User: What surface does this nanobody cover on its target, the cyanophage baseplate Pam3 plug gp18 domain-containing protein from Bacillales?

Target sequence: MGRVIEIKKNMIPYRFEIVLCSELFSFLVDYNAVSDSFSVDLYKDQELIVSGEQLVYGSPLFADFSDTRLPSVDLIPCDEANNETVVTWSNLSESVFLFVVEKDGAL

Starting nanobody: QVQLVESGGGLVQAGGSLRLSCAASGFTVSSYLMAWYRQAPGKEREWVAAIFGPKDDTKYADSVKGRFTISRDNAKNTVYLQMNSLKPEDTAVYYCYVLLSEFYWGQGTQVTVSA

Co-folded model of the target and the binder:
Amino acid sequence: MGRVIEIKKNMIPYRFEIVLCSELFSFLVDYNAVSDSFSVDLYKDQELIVSGEQLVYGSPLFADFSDTRLPSVDLIPCDEANNETVVTWSNLSESVFLFVVEKDGAL
Amino acid sequence: QVQLVESGGGLVQAGGSLRLSCAASGFTVSSYLMAWYRQAPGKEREWVAAIFGPKDDTKYADSVKGRFTISRDNAKNTVYLQMNSLKPEDTAVYYCYVLLSEFYWGQGTQVTVSA
């Protein structure tokens, strides 16, 4: 099983730190009950890099940004069993997880 | 055992079209998220498009939206990338990808778009 990032939805809004590509990042996770959607703010070295990035099923986080400070991974919300097509409160961390996809050319 | 084999690449003039194929074995393409990535010389691989779910929902990178179409044919266990209105900037090795218990890439197919 590839690496996943677990979102502890019952702690939202909260911040956590994680090492990606040998670099430390901080994520601030939030939830919007009106739209039933999740968002993240991405920090590196206490500097905000991306604000309000929405978790969108099947689409990598930060895909439209070209900032060199971004981690060299794709973070893709996905249901490995392929039964879901959207990210919701009820399915995040139940069937939908944030998968880490390596992007470097080592392979 | 999982295997992905890309084909359909080649040399094409700007404005032209190509259709890439990704023949899969060892799993059923309709049961998983399938994607295309590409890697231009000197750059990281970048996500291009994904197809998922029972109704073949699709997502595209902004740089290809409106020009590229991802699709799949379950009878042939094959994923396609229809590339229209090609630009020199689309020149890259294109890789098929499946998200399984581990990350799996094909060997890639070269697309070269000349001015």

Model: It covers a strand surface bearing the target's Asp74, Cys78, Phe99 and Val101, with surrounding loops that include Tyr57, Gly58, Pro60, Asn82 and Thr85. Numbering is sequential along each chain, with no antibody scheme. All structures and outcomes here come from computation rather than measurement. Each mutant alters the best binder so far, the incumbent, and is compared with it.

User: Claim: a mutant with arginine in place of Ser30 and leucine in place of Gly53 binds about as well as the incumbent. True or false?

Model: False; it is predicted to bind far worse. Both original residues make backbone hydrogen bonds to the target's Asn82, and the mutant has no reliable pose. Larger side chains may crowd that loop, though either substitution could be responsible.

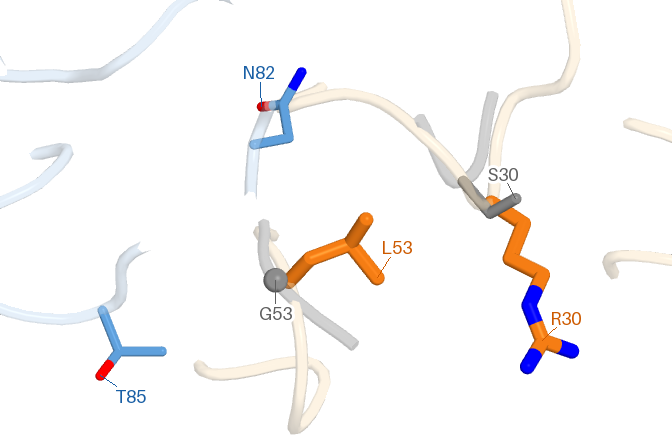
Arginine in place of Ser30 and leucine in place of Gly53 near the target's Asn82 and Thr85, with old side chains gray, new ones orange and target residues blue. Throughout, dashed lines are the polar contacts of just the one model drawn; some don't hold up in repeat predictions, and the text doesn't count them.

User: Characterise the effect of valine in place of Phe52 with tyrosine in place of Ser101.

Model: Strongly unfavourable: predicted binding falls sharply. The binder's Phe52 rests on the target's Tyr57, Gly58 and Thr85, while its Ser101 hydrogen-bonds, backbone to backbone, with the target's Met1 and Gly2. No convincing complex emerges, perhaps because valine cannot cover what the ring does, or because tyrosine is too bulky.

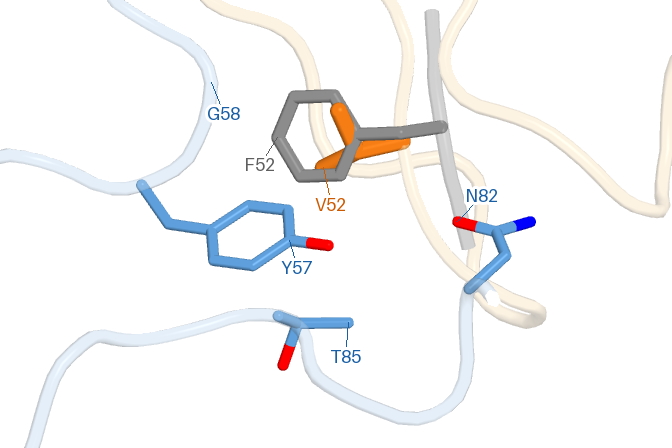
Valine in place of Phe52, with the target's Tyr57, Gly58 and Thr85.

User: True or false: asparagines in place of Ser31 and Tyr97 make binding less tight.

Model: True, much less tight in the prediction. The binder's Ser31 only grazes the target, but its Tyr97 lies against the target's Val101. Losing that ring could explain the uncertain pose, although the substitutions are not separated.

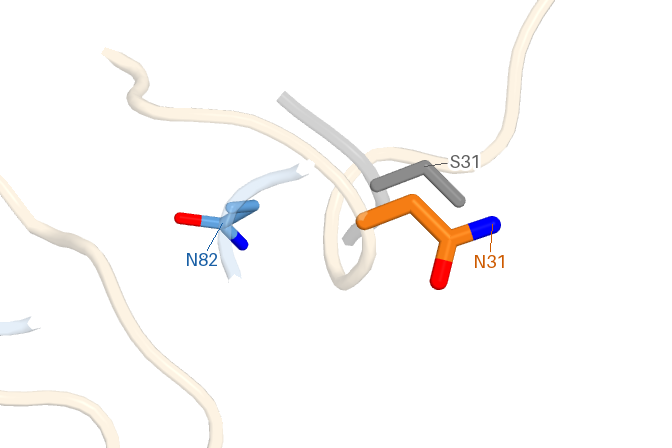
Asparagine in place of Ser31, near the target's Asn82.

User: Claim: glutamine in place of Ser101 leaves binding about equal. True or false?

Model: True, about equal as modelled, so the incumbent stays. The backbone bonds to the target's Met1 and Gly2 give way to glancing contact with Gly2 and Glu80, while the binder's Arg45 settles against the target's Gly105. Those bonds appear dispensable.

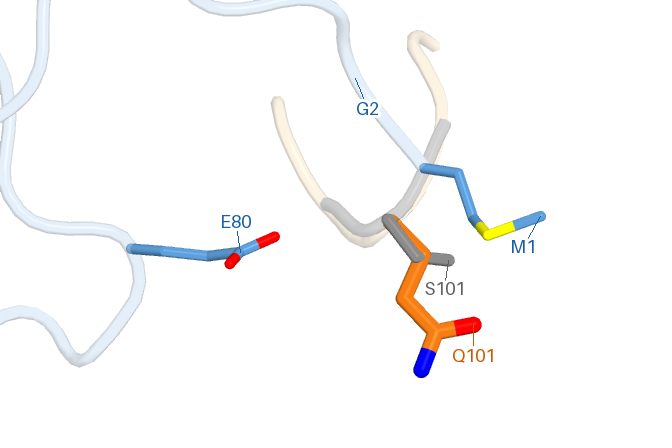
Glutamine in place of Ser101, with the target's Met1, Gly2 and Glu80.

User: What is the effect of lysine in place of Tyr32?

Model: Favourable: predicted binding improves, and this becomes the incumbent. Tyrosine only brushes the target's Glu80 and Asn82, whereas lysine lies against Asn82, plausibly helped by its flexibility. The binder's Phe103 also reaches the target's Phe99. The gain comes even though the binder's Ser30 and Gly53 lose their bonds to Asn82, and its Asp57 leaves the target's Thr85.

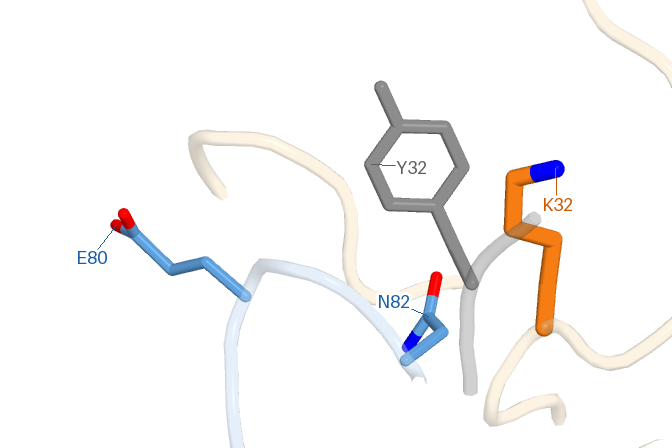
Lysine in place of Tyr32, with the target's Glu80 and Asn82.

User: True or false: aspartate in place of Ser31 with phenylalanine in place of Leu99 weakens binding.

Model: False; the mutant is predicted to bind more tightly, and both substitutions carry forward. Leucine touches the target's Cys78 and Phe99, and the broader ring adds Asp79 and Glu80. The binder's Phe103 gains the target's Ile76, while its Phe52 slips off Gly58. Aspartate, like serine, hardly meets the target's Asn82, so the ring is the likelier cause, though it is not tested alone.

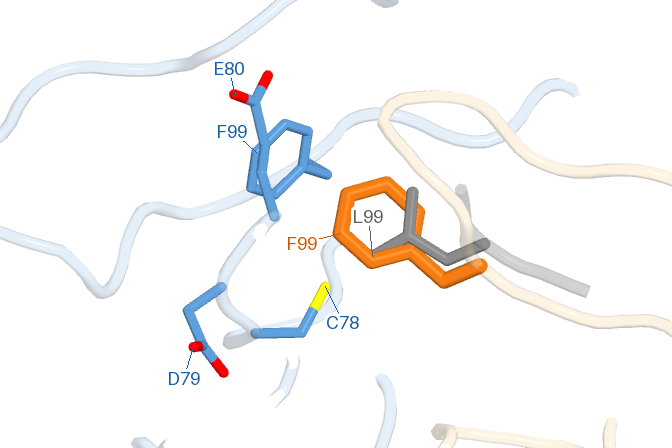
Phenylalanine in place of Leu99, with the target's Cys78, Asp79, Glu80 and Phe99.

User: Claim: tyrosine in place of the binder's Phe99 binds about as well as the incumbent. True or false?

Model: False; computed binding is far worse. Tyrosine keeps the target's Cys78, Glu80 and Phe99 but loses Asp79. The binder's Phe103 leaves the target's Phe99, though its Trp105 gains Gly105. These modest shifts hardly explain so large a drop; the added hydroxyl may be costly to bury here.

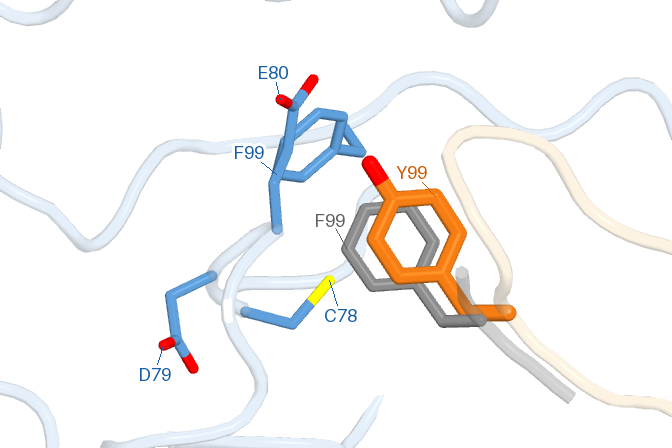
Tyrosine in place of the binder's Phe99, with the target's Cys78, Asp79, Glu80 and Phe99.

User: Characterise serine in place of Leu33 with leucine in place of Tyr97.

Model: Very unfavourable: predicted binding suffers badly. The binder's Leu33 sits against the target's Gly58 and Cys78 and makes a backbone hydrogen bond to Asn82, while its Tyr97 now just skims Ile76. The mutant cannot be placed with confidence. Small, polar serine may leave a hollow, but the other substitution could contribute.

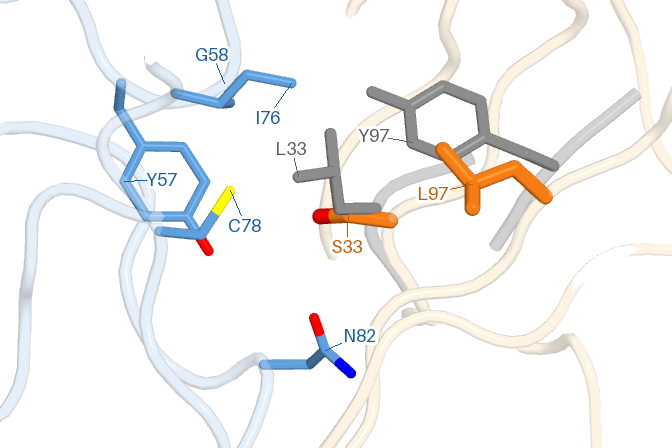
Serine in place of Leu33 and leucine in place of Tyr97, with the target's Gly58, Ile76, Cys78 and Asn82.

User: True or false: leucine in place of Phe103 loosens binding.

Model: True, it is expected to bind less tightly. Phenylalanine spans the target's Ile76, Phe99 and Val101, while leucine keeps only Val101. A new backbone bond between the binder's Arg45 and the target's Lys103 does not make up the difference. This nonpolar patch seems to need the ring's reach.

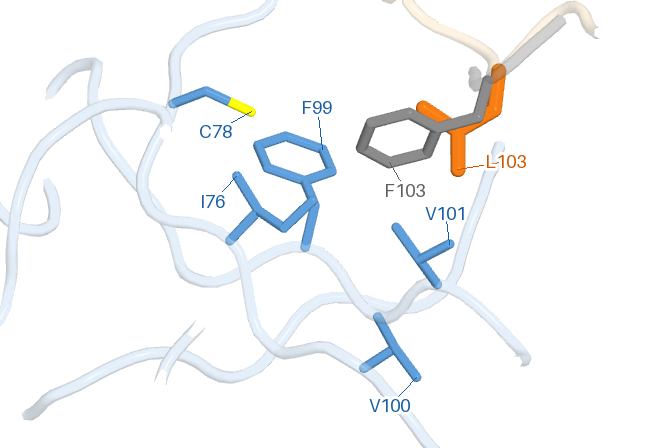
Leucine in place of Phe103, with the target's Ile76, Phe99 and Val101.

User: Claim: proline in place of the binder's Phe99 with glycine in place of Ser101 leaves binding about equal. True or false?

Model: True, the predictions are about level, and the incumbent stays. Proline gives up the ring's contacts, instead touching the target's Met1 and bonding through its backbone to Asn82. Glycine trades serine's packing on the target's Glu80 for backbone bonds with Met1 and Glu80, and the binder's Arg45 bonds to the target's Glu102 and Lys103. These bonds may offset packing lost here and on the target's Val56, Ile76 and Cys78.

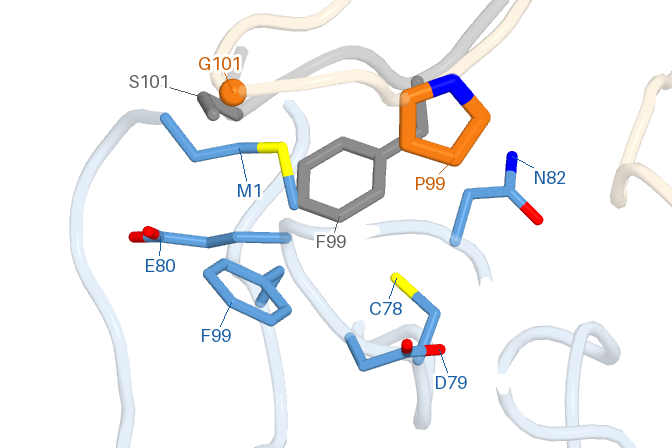
Proline in place of the binder's Phe99 and glycine in place of Ser101, with the target's Met1, Cys78, Glu80 and Asn82.

User: What is the effect of threonine in place of Leu33 with lysine in place of Ser101?

Model: Unfavourable: modelled binding drops steeply. No dependable pose remains to show what replaces leucine on the target's Gly58 and Cys78, or serine on Glu80. Since the binder's position 101 tolerates glutamine, suspicion leans toward the short, polar threonine, without clearing lysine.

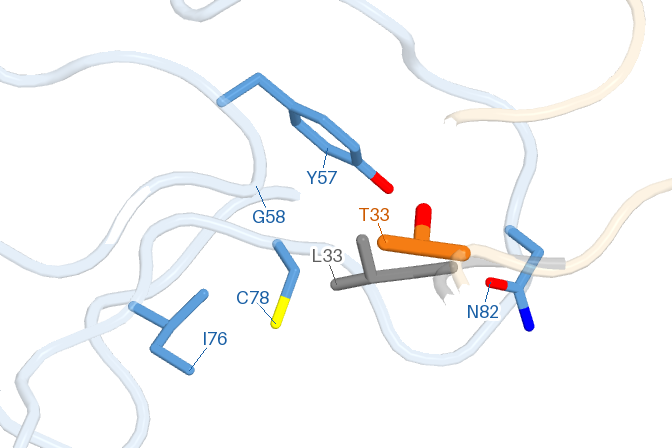
Threonine in place of Leu33, laid onto the incumbent's pose, with the target's Gly58, Cys78 and Asn82.

User: True or false: serine in place of Ala50 with histidine in place of Lys59 reduces binding.

Model: False; predicted binding is tighter, making this the incumbent. Alanine scarcely meets the target's Gly58, whereas serine hydrogen-bonds to its backbone. Histidine rests on the target's Val56 as lysine does, and the binder's Phe103 loses the target's Phe99. A small hydroxyl suits an accessible backbone and may explain the gain, though the substitutions arrive together.

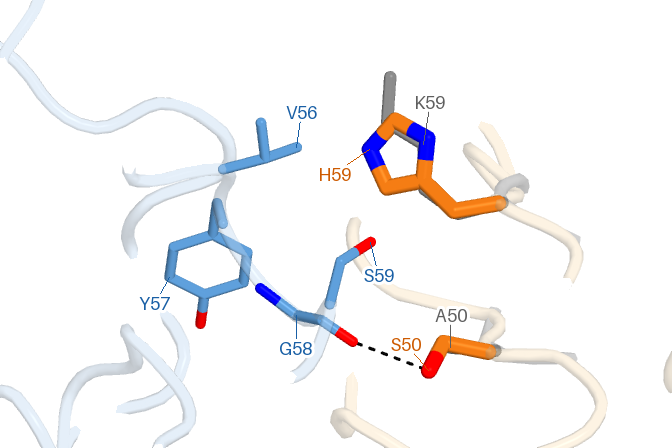
Serine in place of Ala50 and histidine in place of Lys59, with the target's Val56 and Gly58.

User: Claim: valine in place of Leu33 with glycine in place of Ser50 matches the incumbent. True or false?

Model: False; it is predicted to bind far worse, with no trustworthy pose. Glycine lacks the hydroxyl that bonds to the target's Gly58, and valine, although nonpolar, may be too short to bridge Gly58 and Cys78. Either loss could matter.

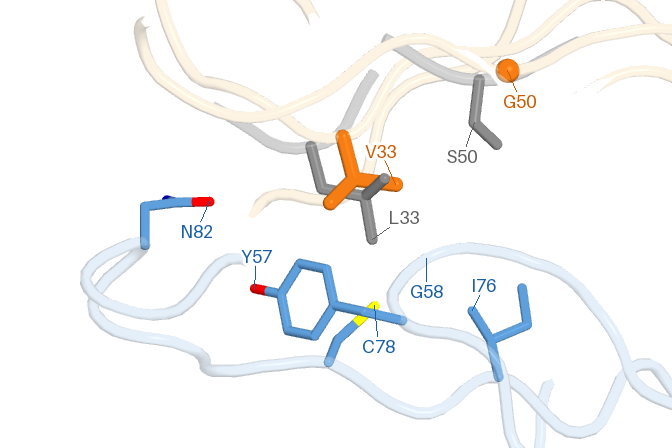
Valine in place of Leu33 and glycine in place of Ser50, with the target's Gly58 and Cys78.

User: Characterise glycine in place of Phe52 with isoleucine in place of Phe103.

Model: Heavily unfavourable for computed binding. One ring covers the target's Tyr57 and Thr85, the other now Ile76, Cys78 and Val101. Without them the placement is uncertain, probably because two separate patches lose packing at once.

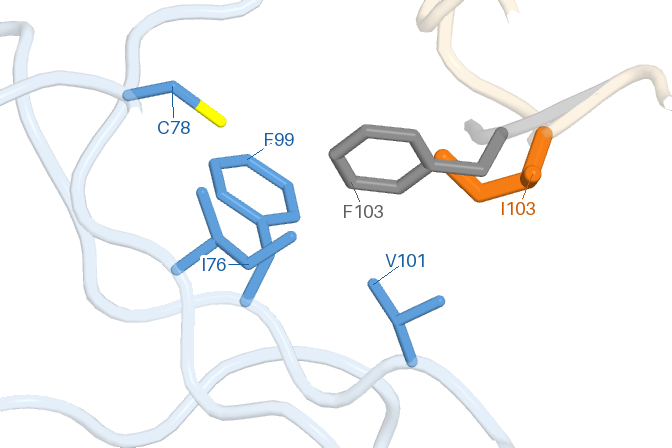
Isoleucine in place of Phe103, with the target's Ile76, Cys78 and Val101.

User: True or false: serine in place of Phe52 with tyrosine in place of the binder's Phe99 binds less tightly.

Model: True, by a wide predicted margin. Serine keeps the target's Tyr57 but loses Thr85, and the binder's Ser101 leaves the target's Glu80. Tyrosine retains phenylalanine's contacts and adds a backbone bond to the target's Asn82. Yet it does poorly alone in the earlier mutant, so serine's share is unclear.

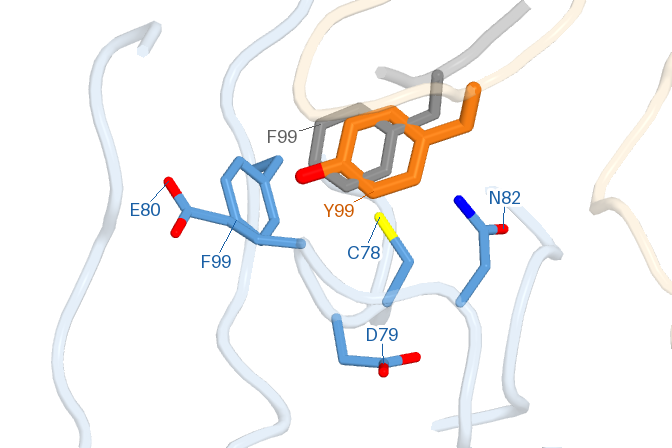
Tyrosine in place of the binder's Phe99, with the target's Cys78, Glu80, Asn82 and Phe99.

User: Claim: lysine in place of His59 with glycine in place of Ser101 binds about equally. True or false?

Model: True, about equally in the model, so neither is kept. Lysine still rests on the target's Val56. Glycine exchanges packing on the target's Glu80 for a backbone bond with Gly2, and the binder's Phe99 gains one to the target's Asn82. This hints that Ser50 matters more than His59 in the binder, unless glycine masks a loss.

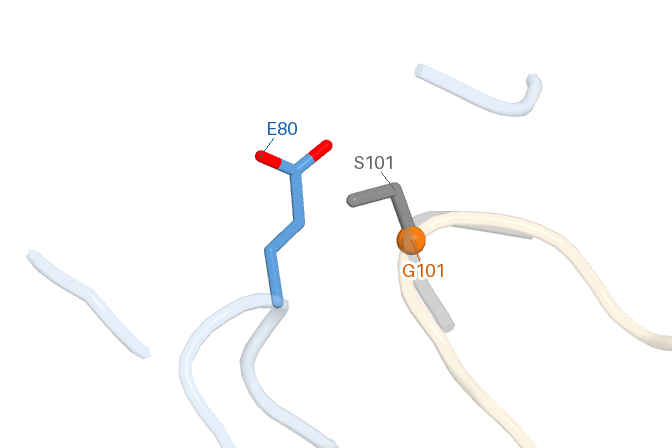
Glycine in place of Ser101, near the target's Glu80.

User: What is the effect of histidine in place of Lys32 with tyrosine in place of the binder's Phe99?

Model: Unfavourable: predicted binding is much weaker. Histidine only grazes the target's Asn82, where lysine fits closely. Tyrosine loses the target's Cys78 and Asp79, and the binder's Leu33 lets go of Cys78 and Asn82. New hydrogen bonds from the binder's Asp31 and Ser101 do not rescue it. Tyrosine could account for the drop, leaving histidine's role open.

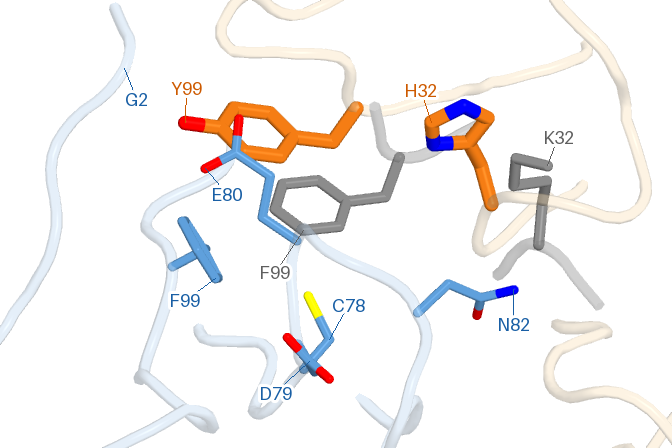
Histidine in place of Lys32 and tyrosine in place of the binder's Phe99, with the target's Cys78, Glu80, Asn82 and Phe99.

User: True or false: proline in place of Leu33 with glutamine in place of Phe103 weakens binding.

Model: True, it is predicted to bind less tightly. Proline touches the target's Cys78, Glu80 and Asn82, but loses Gly58 and the backbone bond to Asn82. Glutamine abandons the target's Ile76, Cys78 and Val101 to bond with the backbone of Glu102. The binder's Ser30 and Lys32 gain hydrogen bonds too, but polar links apparently cannot replace this packing.

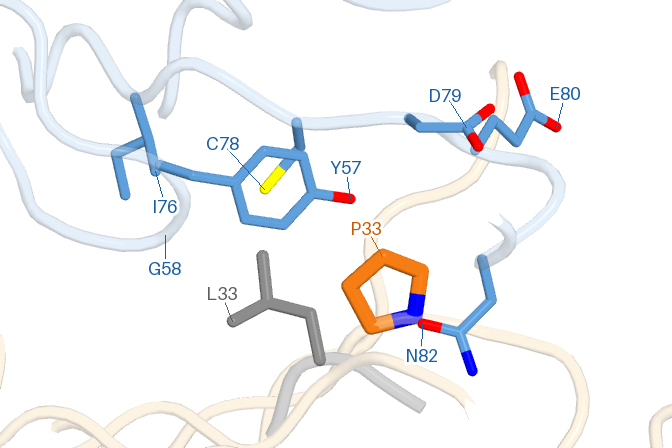
Proline in place of Leu33, with the target's Gly58, Cys78, Glu80 and Asn82.

User: Claim: methionine in place of Phe52 with aspartate in place of Glu102 equals the incumbent. True or false?

Model: False; modelled binding is worse. Methionine keeps the target's Tyr57 and Thr85, while aspartate loses glutamate's faint touch on Gly2. The binder's Tyr37 loses its hydrogen bond to the target's Asp74 and its Ser101 leaves Glu80, although its Arg45 gains bonds to the target's Glu102 and Lys103. The contacts do not reveal which substitution causes this.

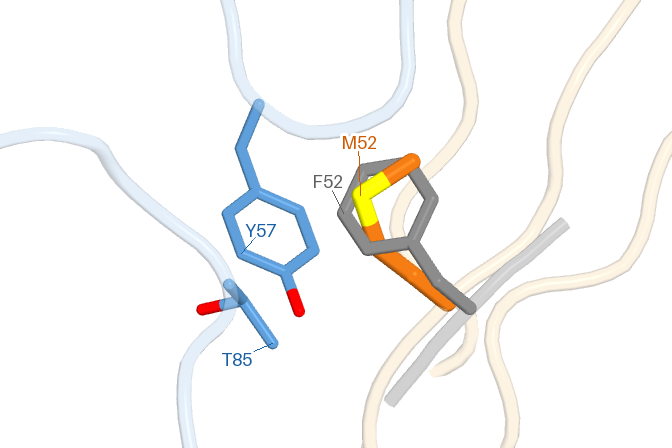
Methionine in place of Phe52, with the target's Tyr57 and Thr85.

User: Which design is best overall?

Model: The one carrying Asp31, Lys32, Ser50, His59 and Phe99. It is predicted to bind far better than the start, with a confidently modelled interface.

Final nanobody: QVQLVESGGGLVQAGGSLRLSCAASGFTVSDKLMAWYRQAPGKEREWVASIFGPKDDTHYADSVKGRFTISRDNAKNTVYLQMNSLKPEDTAVYYCYVFLSEFYWGQGTQVTVSA

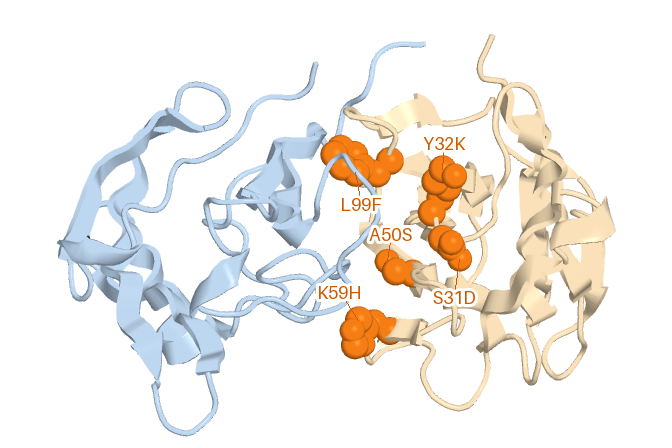
The whole final complex, target pale blue and binder pale orange, with side chains that differ from the start as orange spheres.

User: What does this target want from a binder?

Model: The predictions favour nonpolar packing around the target's Cys78, supplied by the binder's Leu33, Phe99 and Phe103, with the last extending over the target's Ile76 and Val101. They also favour the binder's Phe52 against the target's Tyr57 and Thr85, its Lys32 against Asn82, and probably its small, polar Ser50 beside the Gly58 backbone. In the framework, never varied here, Tyr37 and Glu44 hydrogen-bond to the target's Asp74 and Ser72, and Trp47 covers Pro60 and Ala63.

The binder's position 59 appears to accept lysine or histidine, and 101 serine, glutamine or glycine. At its position 99, proline holds level when paired with Gly101. The clearest things to avoid in the binder are tyrosine at 99 and a smaller side chain at 103. Shrinking Leu33, Phe52 or Tyr97, or enlarging Ser30 and Gly53, also looks risky, though that evidence comes only from paired substitutions.